Side-chain edits in a minibinder against a possible ECF sigma factor

The target is a possible RNA polymerase sigma factor, ECF subfamily, from Bacillales.

Target sequence: MAVNEKKIKQSIRGDREALVFLLNQEKDKLYRTAYCYVRNEADALDVFQQTVLLAIESVHQLREPKYFTTWLMKICINASLSVLQKQKNVILIDEFKFNTLSTEIATSDEKLDLLDAIYGLDEKYKTVLLLKYYEDLTFEQIAEVLGEPIGTVKSNGKRALAKIKKTLKGAYIDERTRPI

Starting binder sequence: SSEKEEWFNILVDIVVEFLDLEKEVDTDAVKNAIKGLSIPEILEEGLKFIDEALDIKIAKDKREGKPVMSENERENLKALFTILLKALLIEDLN

Co-folded model of the target and the binder:
Amino acid sequence: MAVNEKKIKQSIRGDREALVFLLNQEKDKLYRTAYCYVRNEADALDVFQQTVLLAIESVHQLREPKYFTTWLMKICINASLSVLQKQKNVILIDEFKFNTLSTEIATSDEKLDLLDAIYGLDEKYKTVLLLKYYEDLTFEQIAEVLGEPIGTVKSNGKRALAKIKKTLKGAYIDERTRPI
Amino acid sequence: SSEKEEWFNILVDIVVEFLDLEKEVDTDAVKNAIKGLSIPEILEEGLKFIDEALDIKIAKDKREGKPVMSENERENLKALFTILLKALLIEDLN
């Protein structure tokens, strides 16, 4: 508590060594979050580098140390979405499936449909699920990260879950109940 | 069984099929192990199962001389399966 809060306060006042220390503590989390969006190492590194640069430029704007983690995650998410948008302008859906699996591809159309259950969601839905269930943020923290009302965050989460359940029922439950 | 146990069973089947572990994992044993458990206990067992399944896949592919998923790919799949597990079991979106 005291060590990180002290380093955050020093970072806000312009101490770059303190900020670098905090960024090193978060680097694996930031990189993995970026990778979930862009799904390749080069672009995830690019997102991480953008996150570091933007954090250095804007940490003085952070009003209170308690918001450091959500503030940093917001920068990372925004950078991830920017890089993802560039990918979509150049890369087709087939490259999305390739980037998800760099090894031998899962062999059935059913497995591709399951990957689409999460990776085929609109980014707003995927982001809510990622932050809620992988990063274990509260809905209040997610609303702060996204700059959206908490009601919108919860509504997007419900819609995301409904889409996942519909996809799984279509691909998995209906085929398991087929007469043979 | 309860609705949450049924969603857990579906997740187990998804993970095993996706990773091609039908011969390596006794899915009935996994599904039976969580019968009657509370939601937090089912969640804990699911998280352990996801990690174990990924490790089994890596070991299987090494043994068979197949390409082995990278650490980034492993963590991405773990994130995917974890999101599914938590979203289906918890549904705390209200």

All structures and outcomes here are computed predictions, and none comes from an experiment.

1. Val68 to Tyr, compared with the starting baseline, is predicted to preserve affinity for the target. This binder loop position has no lasting contact with the target as either valine or tyrosine, so the added ring apparently has nothing to engage. Val68 stays.

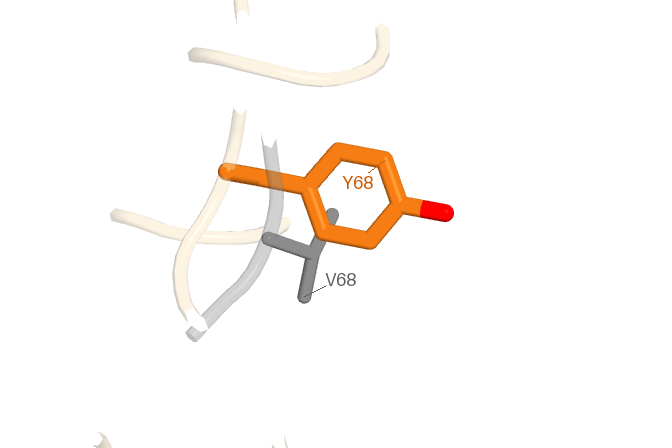
Val68 to Tyr, with the old side chain in gray and the new in orange; target residues, blue when shown, are too distant to appear. In every panel, a dashed line is a polar contact in that particular model; the discussion ignores those that don't recur across predictions.

2. Glu17 to Asp registers in the model as no real change from the baseline. In helix 1, the binder's glutamate rests against target Tyr172 and near the like charge of target Glu110. The shorter aspartate engages neither, while binder Ile10 shifts from target Ile173 to Tyr172 and binder Asp13 hydrogen-bonds to that tyrosine. These gains and losses may cancel, and Glu17 stays.

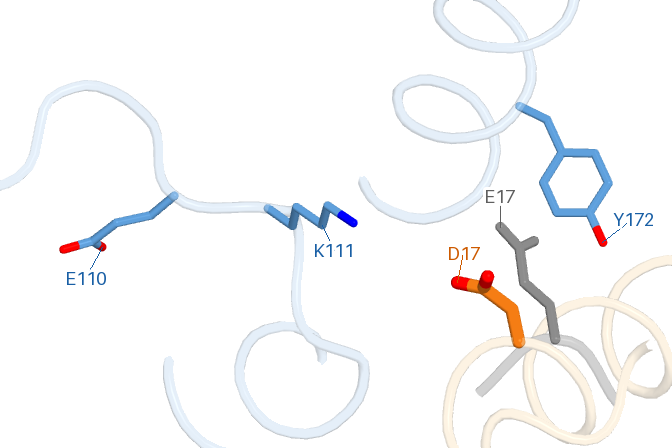
Glu17 to Asp, with target Glu110, Lys111 and Tyr172.

3. Within the binder, Leu93 to Asp does not appreciably alter predicted affinity. This loop leucine lies against target Tyr133, Phe139, Gly157, Lys158 and Leu161. Aspartate exchanges that packing for a backbone hydrogen bond with target Lys154, and binder Asp92 gains a salt bridge to target Lys132. The polar contacts may make up for the lost packing. Leu93 stays.

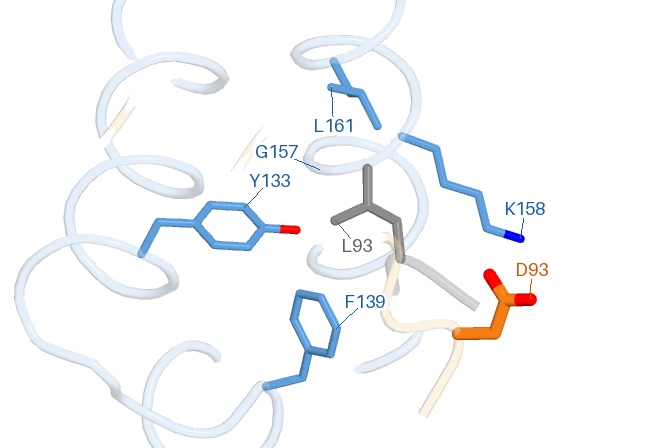
Leu93 to Asp, with target Tyr133, Phe139, Gly157, Lys158 and Leu161.

4. The binder bearing Lys86 to Trp is predicted to underperform the baseline. From helix 4, lysine lies against target Tyr133 and forms a salt bridge with target Asp136. The variant cannot be placed reliably on the target, so its contacts are unknown, though losing the charge and adding bulk are plausible causes. Lys86 stays.

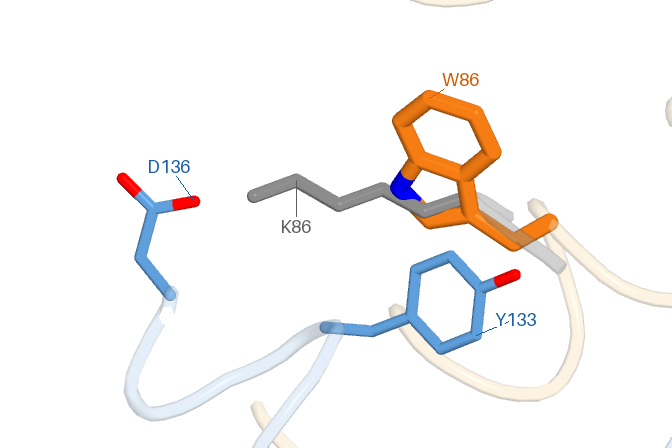
Lys86 to Trp, with target Tyr133 and Asp136.

5. Glu44 to Val is expected to leave affinity about level with the baseline. Neither side chain makes a persistent target contact from this site in binder helix 3. Elsewhere, binder Ile10 picks up target Tyr172 without evident benefit, and the edit is dropped.

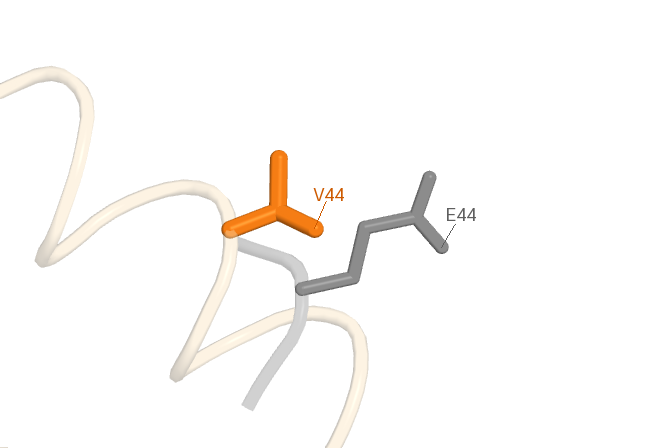
Glu44 to Val, with no target residue near enough to draw.

6. Ala87 to Leu comes out as a computed regression from the baseline. The alanine, in binder helix 4, sets its methyl group against target Tyr133. Leucine yields no dependable bound arrangement, so crowding at a close-fitting spot is only an inference. Ala87 stays.

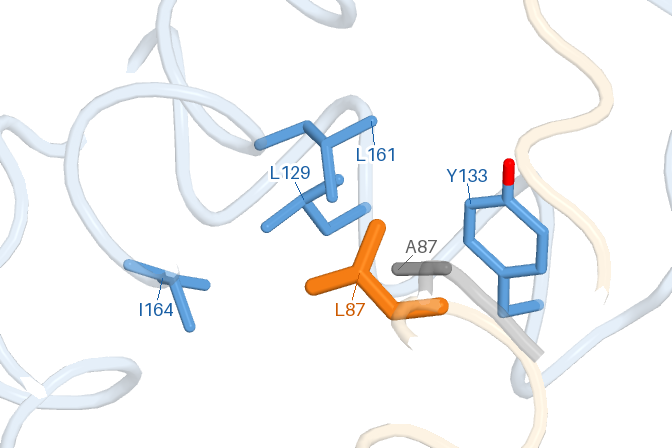
Ala87 to Leu, with target Leu129, Tyr133, Leu161 and Ile164.

7. Within the binder, Glu73 to Gln decreases predicted affinity. The glutamate sits in helix 4 without a stable target contact, and the variant's position on the target is uncertain. The contacts do not explain this loss. Glu73 stays.

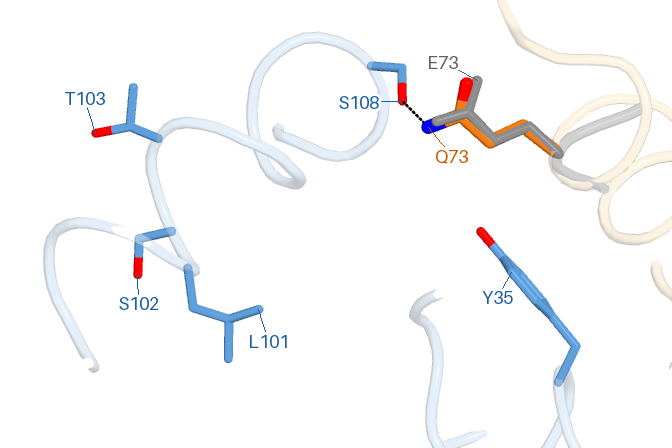
Glu73 to Gln, with target Tyr35, Leu101, Ser102, Thr103 and Ser108.

8. The binder bearing Val15 to Ile is predicted to outperform the baseline by a wide margin. Valine, in helix 1, has no regular contact with the target, whereas isoleucine, one carbon larger, just grazes target Leu114. Binder Ile10 also moves from target Ile173 to Lys169 and Tyr172, and binder Asp13 hydrogen-bonds to that tyrosine. So light a touch hardly explains so large a gain, and the helix may be seating better as a whole. This variant becomes the baseline.

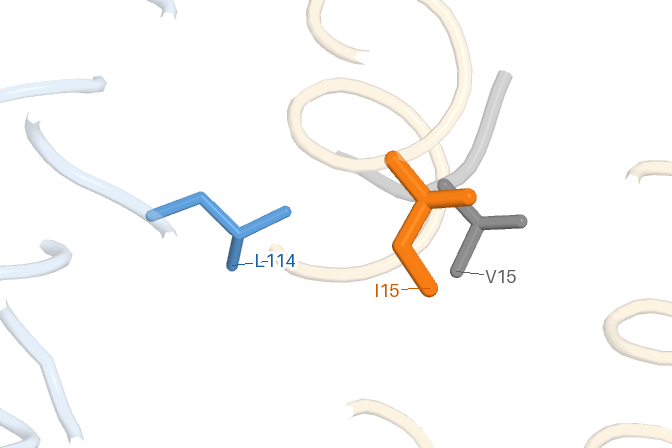
Val15 to Ile, with target Leu114.

9. Ile90 to Val, compared with the new baseline, is predicted to maintain affinity. Isoleucine in binder helix 4 leans on target Tyr133, which the smaller valine only brushes. The extra packing seems to matter little. Ile90 stays.

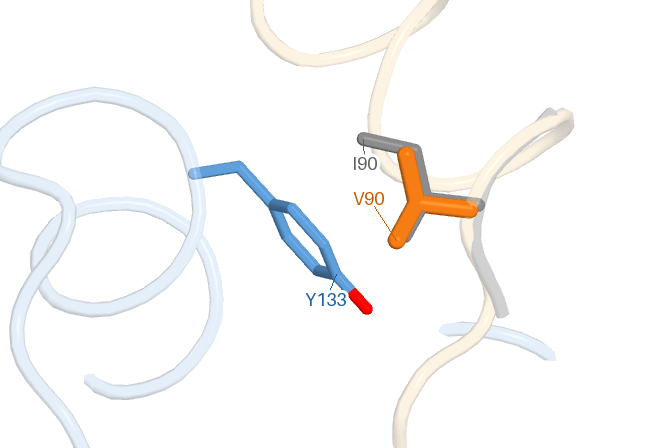
Ile90 to Val, with target Tyr133.

10. Ile10 to Trp is modelled as a large regression from the baseline. Isoleucine in binder helix 1 meets target Lys169 and Tyr172. Tryptophan keeps these and adds target Ile173, but the salt bridge between binder Glu17 and target Arg176 disappears. The bulky ring may disturb the neighbouring fit even as it touches more of the target. Ile10 stays.

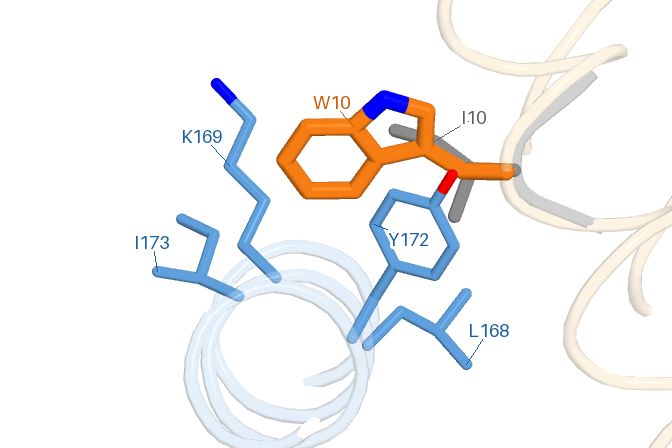
Ile10 to Trp, with target Leu168, Lys169, Tyr172 and Ile173.

11. Within the binder, Ile14 to Arg increases predicted affinity. This helix 1 isoleucine nestles against target Leu114, Leu168 and Tyr172. Arginine retains the leucine contacts and hydrogen-bonds to the backbone of Leu168. Binder Ile15 settles onto target Leu114, while binder positions 10, 13 and 14 let go of target Tyr172. Arginine probably suits the site because its long hydrocarbon stem can pack while its polar tip reaches the backbone. The edit joins Ile15 in the baseline.

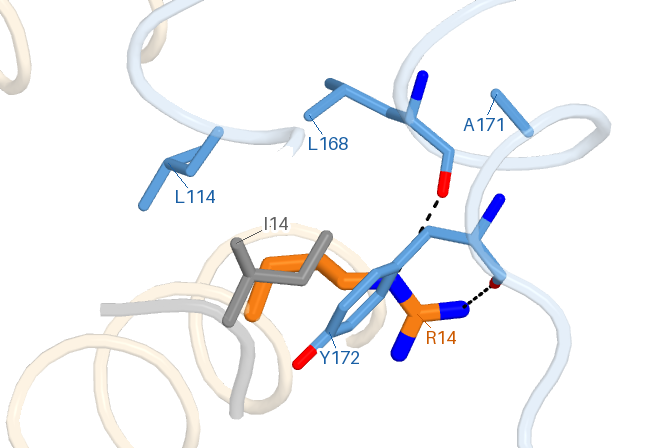
Ile14 to Arg, with target Leu114, Leu168, Ala171 and Tyr172.

12. The binder bearing Leu93 to Phe is predicted to perform like the baseline. The ring keeps leucine's contacts with target Phe139, Gly157, Lys158 and Leu161 and extends to Tyr133 and Lys154. Binder Ile10 and Asp13 regain target Tyr172, but binder Asn72 loses its hydrogen bond to target Glu41. The broader contact brings no net advantage, so Leu93 stays.

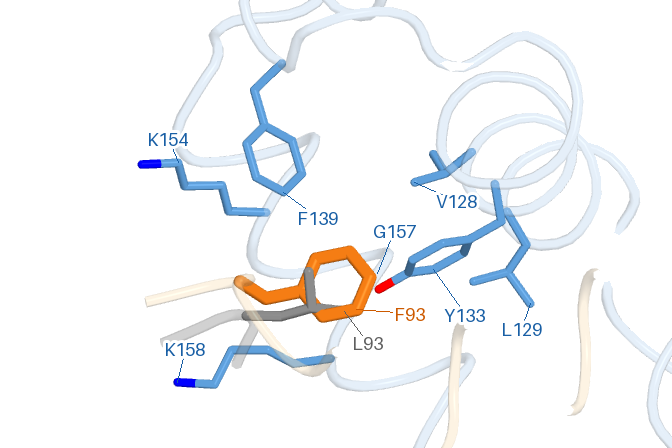
Leu93 to Phe, with target residues including Tyr133, Phe139, Lys154 and Lys158.

13. Ile15 to Leu is expected to roughly preserve the baseline's affinity. Moving the branch point of this binder side chain reduces its packing against target Leu114 to a glancing touch. Given the earlier result with valine, size may matter more here than exact shape. Ile15 stays.

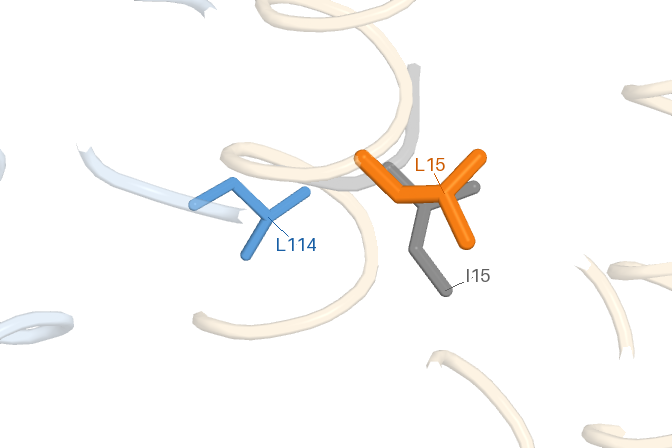
Ile15 to Leu, with target Leu114.

14. Leu93 to Ile shows essentially no computed change from the baseline. Leucine's packing gives way to faint contacts with target Phe139, Lys154, Gly157 and Lys158. Since aspartate, phenylalanine and isoleucine all fare about as well as leucine, this binder loop position appears permissive. Leu93 stays.

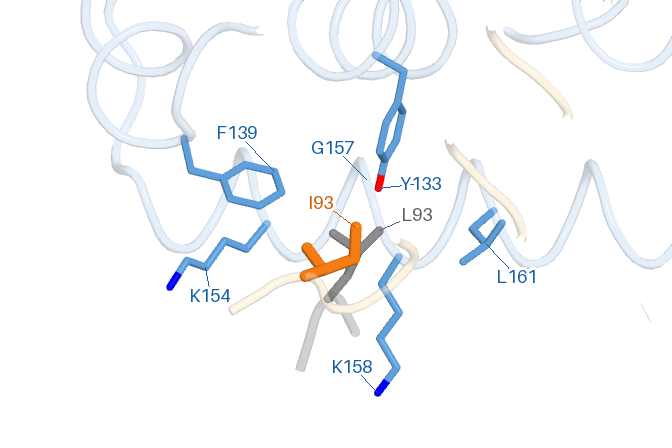
Leu93 to Ile, with target Tyr133, Phe139, Lys154, Gly157, Lys158 and Leu161.

15. Within the binder, Arg14 to Phe sharply decreases predicted affinity. Phenylalanine still meets target Leu114 and Leu168, but its ring cannot supply the hydrogen bond to the backbone. Binder Ile15 and Phe18 also lose target Leu114, and binder Leu80 loses target Ile118. Beyond the missing bond, which isoleucine also lacks, the rigid ring may keep the surrounding hydrophobic residues from closing in. Arg14 stays.

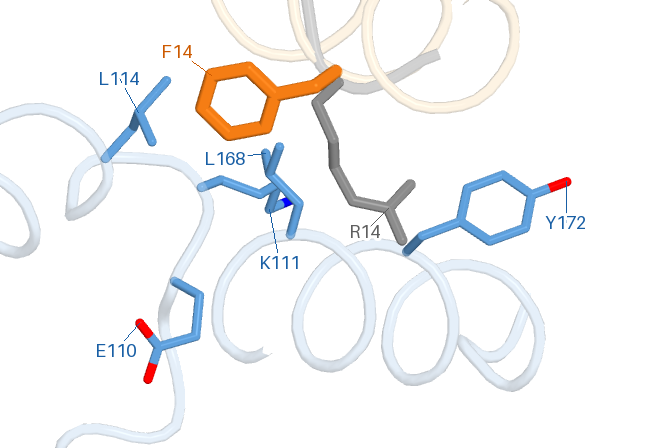
Arg14 to Phe, with target Glu110, Lys111, Leu114, Leu168 and Tyr172.

16. The binder bearing Lys86 to Met is predicted to fall short of the baseline. Methionine still lies along target Tyr133, but lacks lysine's hydrogen bond to that residue's backbone and its salt bridge to target Asp136. Renewed contacts from binder Ile10 and Asp13 to target Tyr172 do not compensate. Because methionine is similarly long and flexible, the loss points to the charged amine. Lys86 stays.

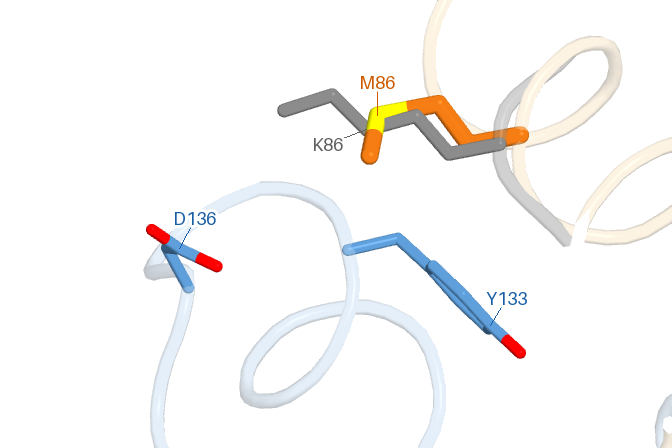
Lys86 to Met, with target Tyr133 and Asp136.

17. Lys86 to Ile, compared with the baseline, is predicted to reduce affinity greatly. Packing against target Tyr133 survives, while the backbone hydrogen bond and the salt bridge to target Asp136 again vanish. Isoleucine's shorter, branched shape may explain why it costs more than methionine. Lys86 stays.

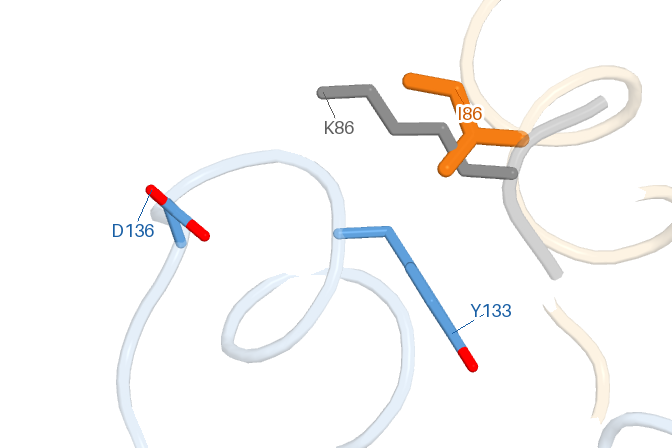
Lys86 to Ile, with target Tyr133 and Asp136.

The best design overall carries Val15 to Ile and Ile14 to Arg. It ranks far above the start in the predictions, and its interface is modelled with confidence.

Final binder sequence: SSEKEEWFNILVDRIVEFLDLEKEVDTDAVKNAIKGLSIPEILEEGLKFIDEALDIKIAKDKREGKPVMSENERENLKALFTILLKALLIEDLN

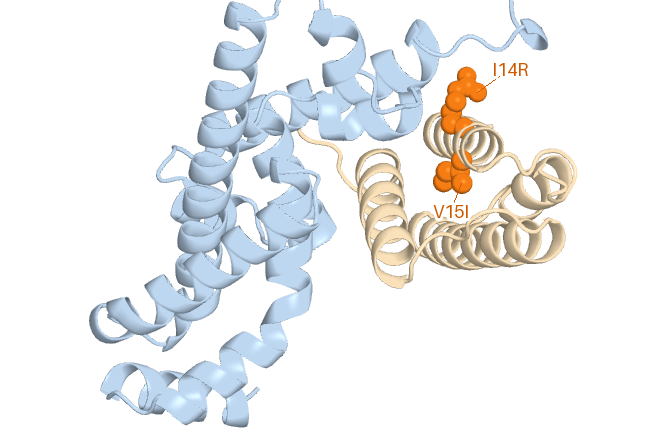
The whole final complex, with the target in pale blue, the binder in pale orange and the edited side chains, Arg14 and Ile15, as orange spheres.

The predictions favor a binder that engages this target through helices 1 and 4. In helix 1, they prefer isoleucine or leucine over valine at position 15, beside target Leu114. At position 14 they prefer arginine, which combines packing with a hydrogen bond to the backbone of target Leu168. Binder Trp7, Phe18, Leu77, Leu80, Phe81, Ile83, Leu84 and Leu88 cover a largely hydrophobic surface that includes target Leu114, Leu115, Ile118, Leu130 and Leu168. Binder Asn72, Asn76 and Asn94 add hydrogen bonds. None of these supporting positions is varied, so their individual importance is untested.

In helix 4, the predictions favor lysine at position 86, paired with target Asp136 and the Tyr133 backbone, and a small alanine at 87. They also favor keeping Glu73, for reasons the contacts do not reveal. They disfavor uncharged replacements at 86, leucine at 87, and the aromatic rings tried at 10 and 14. The edits at binder positions 17, 44, 68, 90 and 93 make little difference, and touching more of the target does not by itself improve predicted binding.